# Interface edits in a nanobody directed at a Bacteroidota outer membrane protein

Target, an outer membrane protein beta-barrel domain-containing protein from Bacteroidota (possibly a single domain): MYKKLLFLAFTIFFVANSYSQLNVSYHQSNLPFIGVGYDINQRLTPELRLGTDQFISDMSLEAVLTYKFIKKEDYDFYGGLGYRVNAFEGLVAPVGLNFYPFNEKKFGFHIEAAPILLDADILRGSFGIHYRFL

Starting nanobody (VHH): EVQLVESGGGTVQPGGSLRLSCEVSGTVSRSATSGWDRQAPGKQRELVATINSLDITFYADSVKGRFAISRDKDKNTVYLEMNNLKPEDTAVYYCDVRNHPKGSPSRYTSWGQGTQVTVSS

Structure prediction before any mutation:
């Protein structure tokens, strides 16, 4: 079954090439969430975010695209744009800082402010932890 | 302020059907979640069904496959189609809306006064 072999080979290749570019985060917030992002050229990061303060039918999903305007070994500063659906819906414009105080630069912290415009019309402030699978 | 008026309750025989309506008035967020709860005499209020702003639905196990929740956004009305009714479905049915004010991370729930559904054996 050549189709199964091609699918398996593509999956293995994608996972192997993607592992070092993945990042995961938790944001403690007035609207807390977890995120999984994928670093492109170490600057552009599409990210999917899932609200953690809601259950089942009220769970929110958010997709953002962020860009690191300032990128140093110990920290970076980013801004972006995205959209949040379901509870507290709207256009999301995150601006934030990642900080990596340890030698390995995998584990870090972040602070973010993100207005959610249109329906929600709220300012989300968050802080938390961030891990890169370098 | 959000106001909810339920209608469509009544008495039916086992196996019968009813359609409940809930007219919602006032300022309701586009992202609000609507639902139906019920309370039988001497029992605690229980969740029956919900429908979120993406029209994704959730049902209690006791009513799954028999009840259907839907919404008409143009009429600000939430419906509960109840089929194959059983005596244990006898209760006061309440419409609810989980809403949030603009500029606040807080949510609150508004309920109506309820409509009686009786399934006589």
């Amino acid at each position: 079954m050549y189709k199964k072999l091609l699918f398996l080979a593509f999956t293995i290749f994608f996972v192997a090439n993607s592992y070092s570019q993945l990042n995961v985060s938790y944001h403690q917030s007035n609207l807390p969430f977890i995120g999984v992002g994928y670093d492109i050229n170490q600057r552009l990061t599409p990210e999917l975010r899932l609200g953690t303060d809601q259950f089942i039918s009220d769970m929110s999903l958010e997709a953002v695209l962020t860009y690191k305007f300032i990128k140093k070994e110990d920290y970076d500063f980013y801004g972006g744009l995205g959209y949040r659906v379901n509870a507290f819906e709207g256009l999301v414009a995150p601006v934030g800082l990642n900080f990596y105080p340890f030698n390995e630069k995998k584990f870090g912290f972040h602070i973010e402010a993100a207005p959610i415009l249109l329906d929600a019309d709220i300012l989300r402030g968050s802080f938390g932890i961030h891990y890169r699978f370098l | 302020e959000v106001q909810l008026v339920e209608s469509g309750g009544g008495t039916v025989q086992p196996g019968g059907s009813l359609r409940l309506s809930c007219e919602v008035s006032g300022t309701v967020s586009r992202s609000a979640t609507s639902g139906w709860d019920r309370q039988a005499p001497g029992k605690q209020r229980e969740l029956v069904a919900t429908i979120n702003s993406l029209d994704i639905t959730f049902y209690a196990d006791s009513v799954k496959g028999r009840f259907a929740i839907s919404r008409d956004k143009d009429k600000n009305t939430v419906y509960l189609e109840m089929n194959n009714l059983k005596p244990e479905d006898t209760a006061v049915y309440y419409c609810d809306v989980r809403n949030h004010p603009k500029g606040s991370p807080s949510r609150y729930t508004s309920w109506g006064q309820g409509t009686q559904v009786t399934v006589s054996s």

The site combined acidic and nonpolar surfaces from three main stretches of the target: Ile56 to Asp58 in a helix, and Val85 to Glu89 and Asp119 to Ile122 in loops and strands. The binder met it with all three complementarity-determining regions (CDRs). Every structure and binding outcome described here was computed rather than measured.

Residues are numbered sequentially along each chain, not by an antibody scheme. All edits were made in the binder, and each candidate was built from and compared with the template, the best design up to that point.

(1) The edits p.Arg30Lys/p.Leu54Gln altered CDR1 and CDR2. Arg30 had formed a salt bridge with target Glu89 and touched Asp119, while Leu54 had rested against target Val85 and Asn86. The calculation disfavored this candidate, and no reliable binding geometry emerged. Polar glutamine may have suited Val85 less well than leucine, although the two edits were not separated.

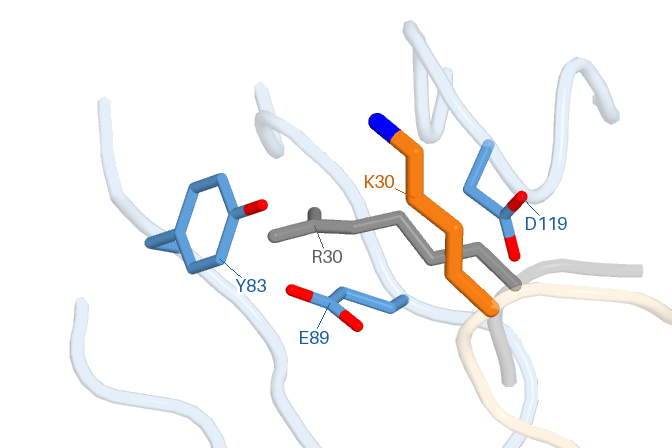
The p.Arg30Lys edit, with the old side chain in gray, the new one in orange and target Tyr83, Glu89 and Asp119 in blue. Only one of the repeated predictions is pictured each time, with dashes for its possible hydrogen bonds; some don't hold up in repeat predictions, and the text doesn't count them.

(2) In p.Arg98Glu/p.Arg107Leu, two CDR3 arginines were replaced. Both had formed salt bridges with target Asp58, and Arg107 had also lain against target Phe88. The pair was predicted to weaken binding. The binder could not be placed with confidence, plausibly because Asp58 had lost its positive partners and would face a repelling glutamate.

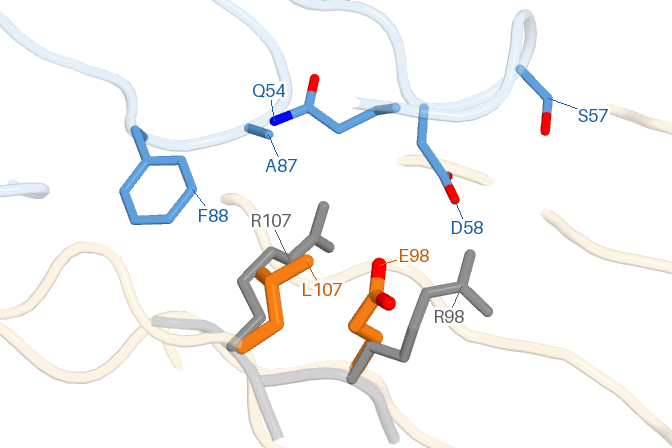
The p.Arg98Glu/p.Arg107Leu edits beside target Ser57, Asp58 and Phe88.

(3) Candidate p.Lys102Ile/p.Arg107Ala changed CDR3 Lys102, which had touched target Asp121 and hydrogen-bonded to the Leu118 backbone, and Arg107, the partner of target Asp58 and Phe88. The modelled interaction became weaker, and its geometry was uncertain. Removing positive charge opposite an acidic site was a likely cause.

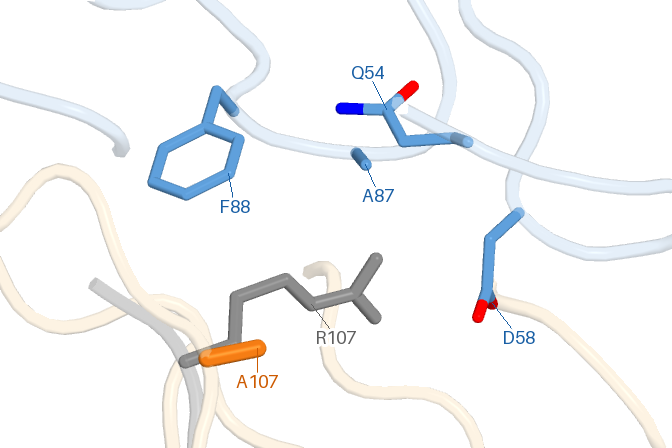
The p.Arg107Ala edit laid onto the template's pose, near target Asp58, Ala87 and Phe88.

(4) The single edit p.Arg98Ala shortened a CDR3 side chain that had paired with target Asp58. It was predicted to impair binding and yielded no dependable pose. Since binder Arg107 was still present, that arginine apparently could not make up for the loss of Arg98.

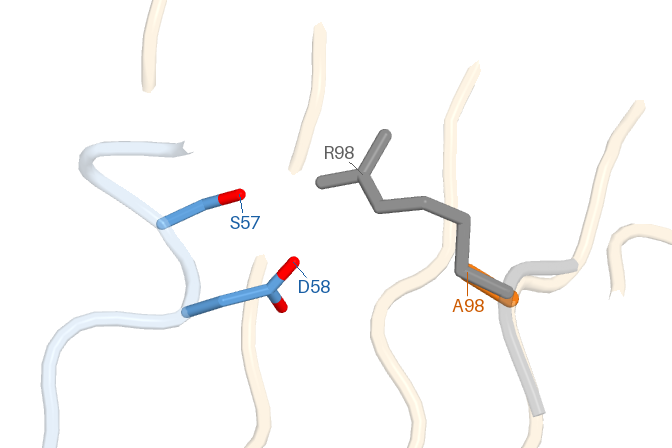
The p.Arg98Ala edit with target Ser57 and Asp58.

(5) Two serines were exchanged in p.Ser29Lys/p.Ser53Asn. Ser29 in CDR1 had hydrogen-bonded to target Asp119, and Ser53 in CDR2 to target Asn86. The calculation favored the candidate, which became the template. Lys29 lay along Asp119 and bonded to its backbone, while Asn53 contacted Asn86 and added a hydrogen bond to target Glu89. Binder Lys102 gained a salt bridge with target Asp121, though some hydrogen bonds to the target backbone disappeared. Longer polar side chains probably reached this acidic surface better, but neither edit could be credited alone.

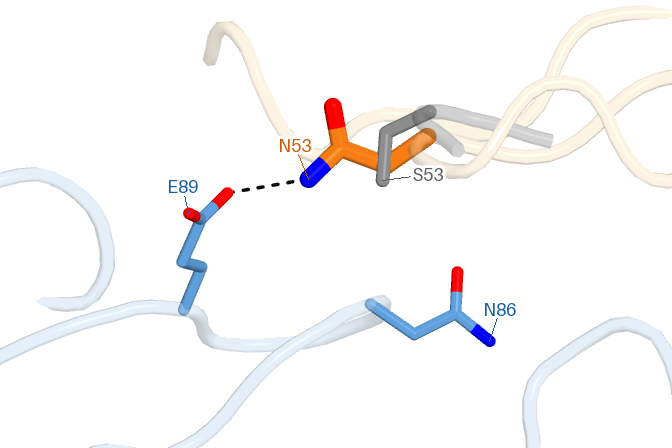
The p.Ser53Asn edit with target Asn86 and Glu89.

(6) The edits p.Lys29Arg/p.Asn52Tyr/p.Leu54Arg affected the lysine on target Asp119 and two CDR2 residues. Asn52 had bonded to the backbone of target Ser57 and touched Asn86, and Leu54 had covered target Val85 and Asn86. Binding was predicted to weaken. Tyr52 contacted Ser57 and Asp58, and Arg54 formed a salt bridge with target Glu89, but Arg29 only grazed the target. The new contacts apparently did not repay those surrendered.

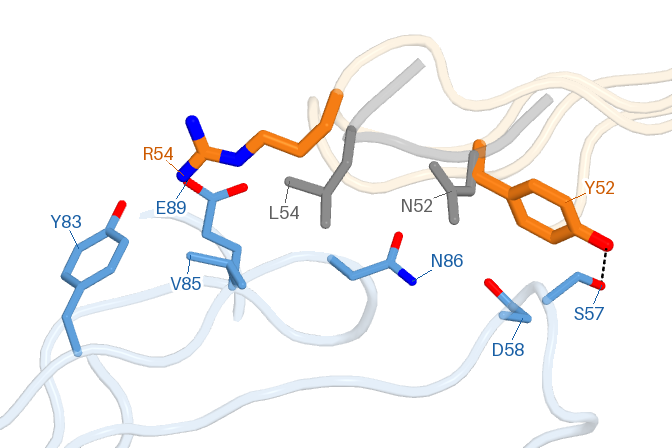
The p.Asn52Tyr/p.Leu54Arg edits among target Ser57, Asp58, Val85, Asn86 and Glu89.

(7) With p.Pro101Arg, a CDR3 proline that had made no consistent target contact was replaced. The modelled interaction grew stronger, and the edit was carried forward. Arg101 made no lasting contact either; binder Thr33 settled against target Asp58, and the bridge from binder Lys102 to target Asp121 was lost. These contacts did not explain the result, though added positive charge or altered loop flexibility might have contributed.

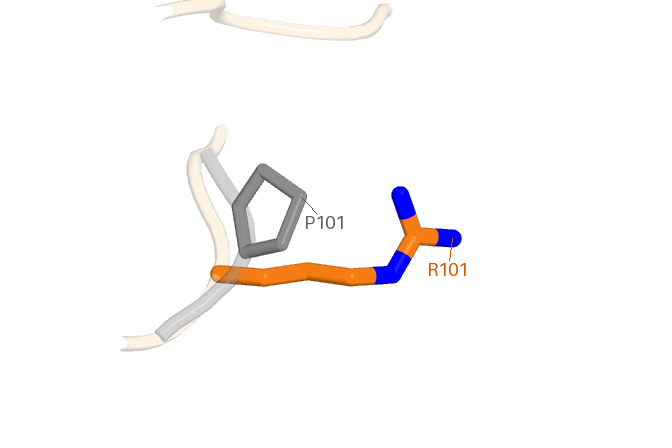
The p.Pro101Arg edit, with no target residue near enough to be drawn.

(8) Aromatic rings entered CDR3 in p.Ser104Phe/p.Pro105Tyr. Ser104 had only brushed target Phe88 and Ile122, whereas Pro105 had sat against target Asn30, Leu31 and Ile122. This candidate was disfavored by the calculation. Phe104 remained peripheral, while Tyr105 kept the proline's contacts and bonded to the backbone of target Leu123. Binder Thr33 lost its packing and Asn53 a hydrogen bond, suggesting that the added bulk disturbed the fit elsewhere.

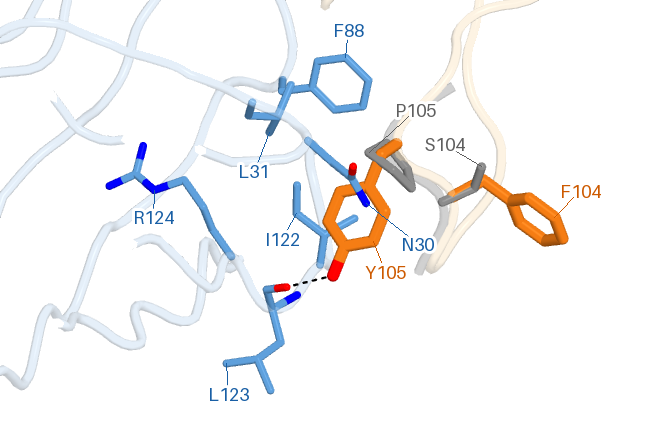
The p.Ser104Phe/p.Pro105Tyr edits near target Asn30, Leu31, Phe88, Ile122 and Leu123.

(9) Candidate p.Ser31Lys/p.Leu54Arg/p.Pro105Val carried an edit in each CDR. Ser31 had touched target Ala87 and hydrogen-bonded to Asp119; Leu54 had met target Val85 and Asn86, and Pro105 target Asn30, Leu31 and Ile122. The combination was predicted to impair binding severely, and no trustworthy pose was found. Lysine may have been too large for the serine's place, and nonpolar contact at position 54 may have been missed. Extra positive charge was evidently not sufficient.

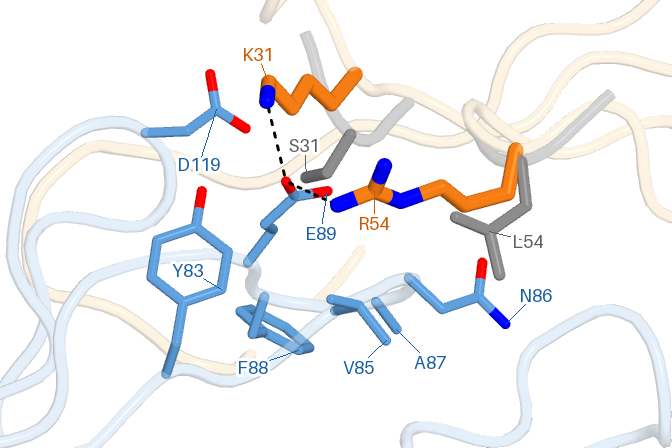
The p.Ser31Lys/p.Leu54Arg edits with target Val85, Asn86, Ala87, Glu89 and Asp119.

(10) The CDR1 edit p.Arg30Lys was then made alone, in a template where Arg30 offered only a backbone hydrogen bond to target Asp119. Predicted binding was essentially unchanged, so the template stood. Lys30 kept that bond, leaned on Asp119 and formed a salt bridge with target Glu89. This tolerance pointed to p.Leu54Gln as the liability in candidate 1, although the templates differed.

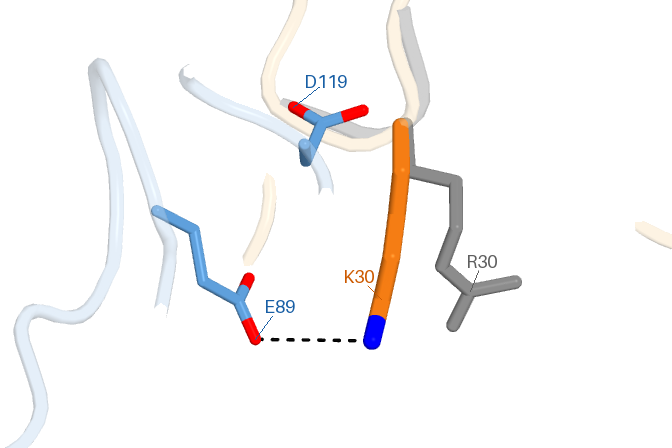
The p.Arg30Lys edit with target Glu89 and Asp119.

(11) In p.Lys29Ser/p.Asn53Ser/p.Arg98Lys, the starting serines returned and the CDR3 arginine paired with target Asp58 became lysine. Lys29 had engaged target Asp119, and Asn53 target Asn86 and Glu89. The modelled interaction weakened. Lys98 preserved the salt bridge, but both serines scarcely reached the target. Their shortness was a likely cause, consistent with candidate 5, though a cost from Lys98 could not be excluded.

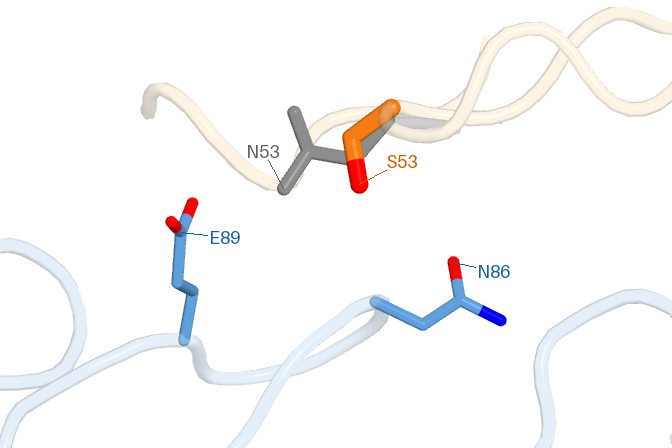
The p.Asn53Ser edit beside target Asn86 and Glu89.

(12) The CDR3 pair p.Pro105Asp/p.Arg107Asn replaced the proline on target Asn30, Leu31 and Ile122 and the arginine on target Asp58 and Phe88. The calculation strongly disfavored it and left the binder's position unresolved. A carboxylate was probably ill suited to the partly nonpolar patch, and neutral asparagine could not supply a salt bridge.

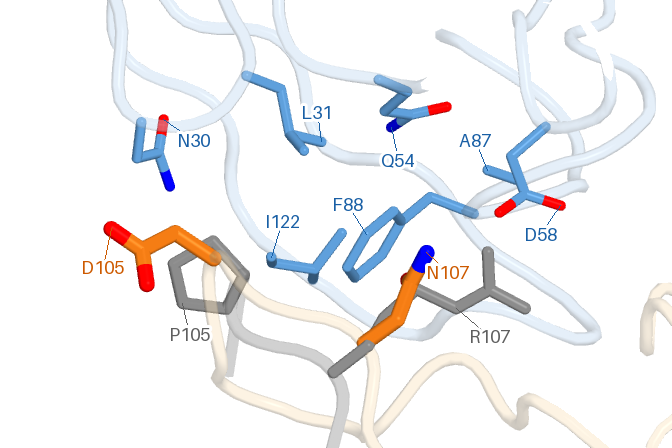
The p.Pro105Asp/p.Arg107Asn edits near target Asn30, Leu31, Asp58, Phe88 and Ile122.

(13) Candidate p.Arg30Lys/p.Ser106Thr/p.Arg107Lys spanned CDR1 and CDR3. The Arg30 backbone had bonded to target Asp119, Ser106 had skimmed target Phe88, and Arg107 had engaged target Asp58 and Phe88. These edits were predicted to strengthen binding and together entered the template. Lys107 bridged both Asp53 and Asp58 of the target while staying against Phe88. Lys30 added packing against Asp119, Thr106 made no persistent contact, and binder Arg98 gained contacts with target Phe55 and Ser57. Given the neutral result of candidate 10, the CDR3 edits probably mattered most, perhaps through the added salt bridge.

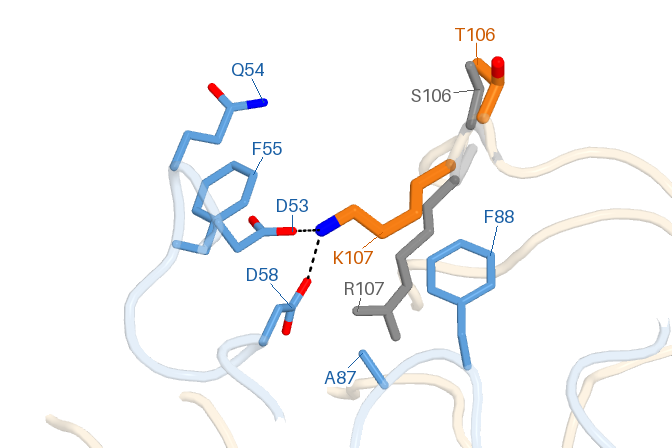
The p.Ser106Thr/p.Arg107Lys edits with target Asp53, Phe55, Asp58 and Phe88.

(14) The edits p.Arg98Thr/p.Gly103Pro both fell in CDR3. Arg98 had contacted target Phe55, Ser57 and Asp58, and Gly103 had shared a backbone hydrogen bond with target Asp121. The modelled interaction became much weaker, with no well-defined pose. Threonine lacks arginine's charge and reach, and proline restricts the backbone and has no amide hydrogen to donate, so either edit could have contributed.

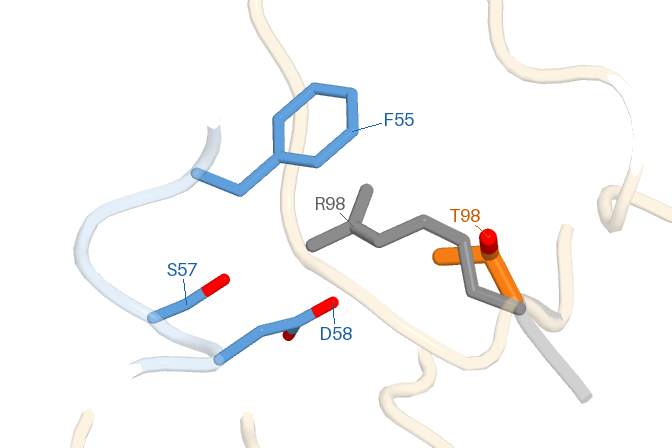
The p.Arg98Thr edit laid onto the template's pose, beside target Phe55, Ser57 and Asp58.

(15) In p.Lys29Arg/p.Pro105Gly, the CDR1 lysine on target Asp119 and the CDR3 proline on target Asn30 and Leu31 were exchanged. The calculation showed no clear preference, and the template was retained. Arg29 kept the lysine's contacts and added a salt bridge with target Asp121, whereas Gly105 made only glancing contact. The effects may have cancelled, or both may have been small.

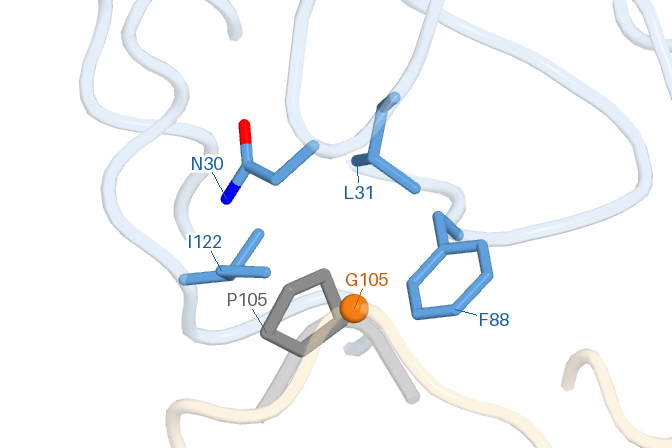
The p.Pro105Gly edit among target Asn30, Leu31, Phe88 and Ile122.

(16) Candidate p.Lys30His/p.Gly103Asn changed two residues that had bonded through their backbones, Lys30 in CDR1 to target Asp119 and Gly103 in CDR3 to target Asp121. Binding was predicted to weaken greatly. Both new residues kept the local contacts, which therefore did not explain the outcome. Binder Phe58, however, lost its packing against target Ile56 and Ser57, as did binder Arg98 against target Phe55. Replacing the flexible glycine may have shifted the binder, but histidine's part was not isolated.

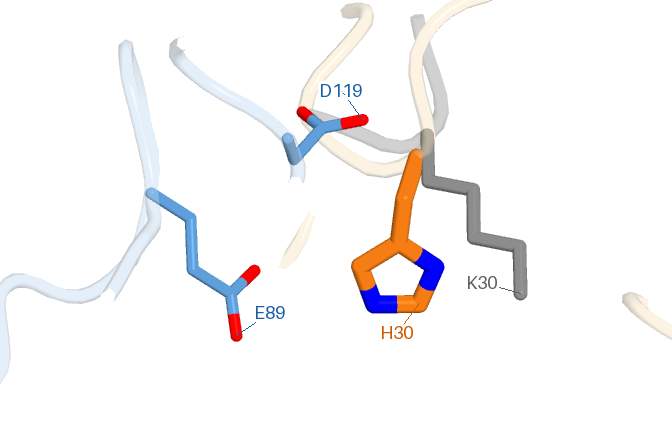
The p.Lys30His edit with target Glu89 and Asp119.

The best design overall was candidate 13, which carried p.Ser29Lys/p.Arg30Lys/p.Ser53Asn/p.Pro101Arg/p.Ser106Thr/p.Arg107Lys. Its interface was modelled with confidence, and it was predicted to bind far more strongly than the starting nanobody.

Final sequence: EVQLVESGGGTVQPGGSLRLSCEVSGTVKKSATSGWDRQAPGKQRELVATINNLDITFYADSVKGRFAISRDKDKNTVYLEMNNLKPEDTAVYYCDVRNHRKGSPTKYTSWGQGTQVTVSS

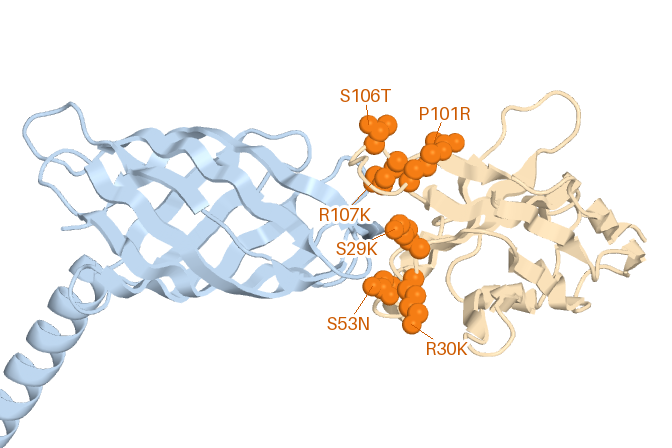
The whole final complex, with the target in pale blue, the binder in pale orange and side chains that differ from the start as orange spheres.

The predictions favored long, positively charged side chains around target Asp58: arginine at binder position 98, and lysine at 107, which also reached target Asp53 and Phe88. Against target Asp119, they accepted lysine or arginine at binder positions 29 and 30, beside a small, hydrogen-bonding Ser31. In CDR2, the favored arrangement placed Asn52 and Asn53 against target Ser57, Asn86 and Glu89, with nonpolar Leu54 and Phe58 against target Val85 and Ile56, respectively. In CDR3, it kept His100 on target Phe88 and the Gly103 backbone on target Asp121, and included Arg101 despite its lack of steady contact.

The predictions argued against removing positive charge at binder position 98 and, on the evidence of combined edits only, at 107. With the same caveat, they disfavored polar or charged replacements for Leu54, large residues at 31 or 52, replacement of Gly103, aromatic rings at 104 and 105, and an acid at 105. Overall, they favored positive charge toward this acidic site where the surrounding fit was preserved.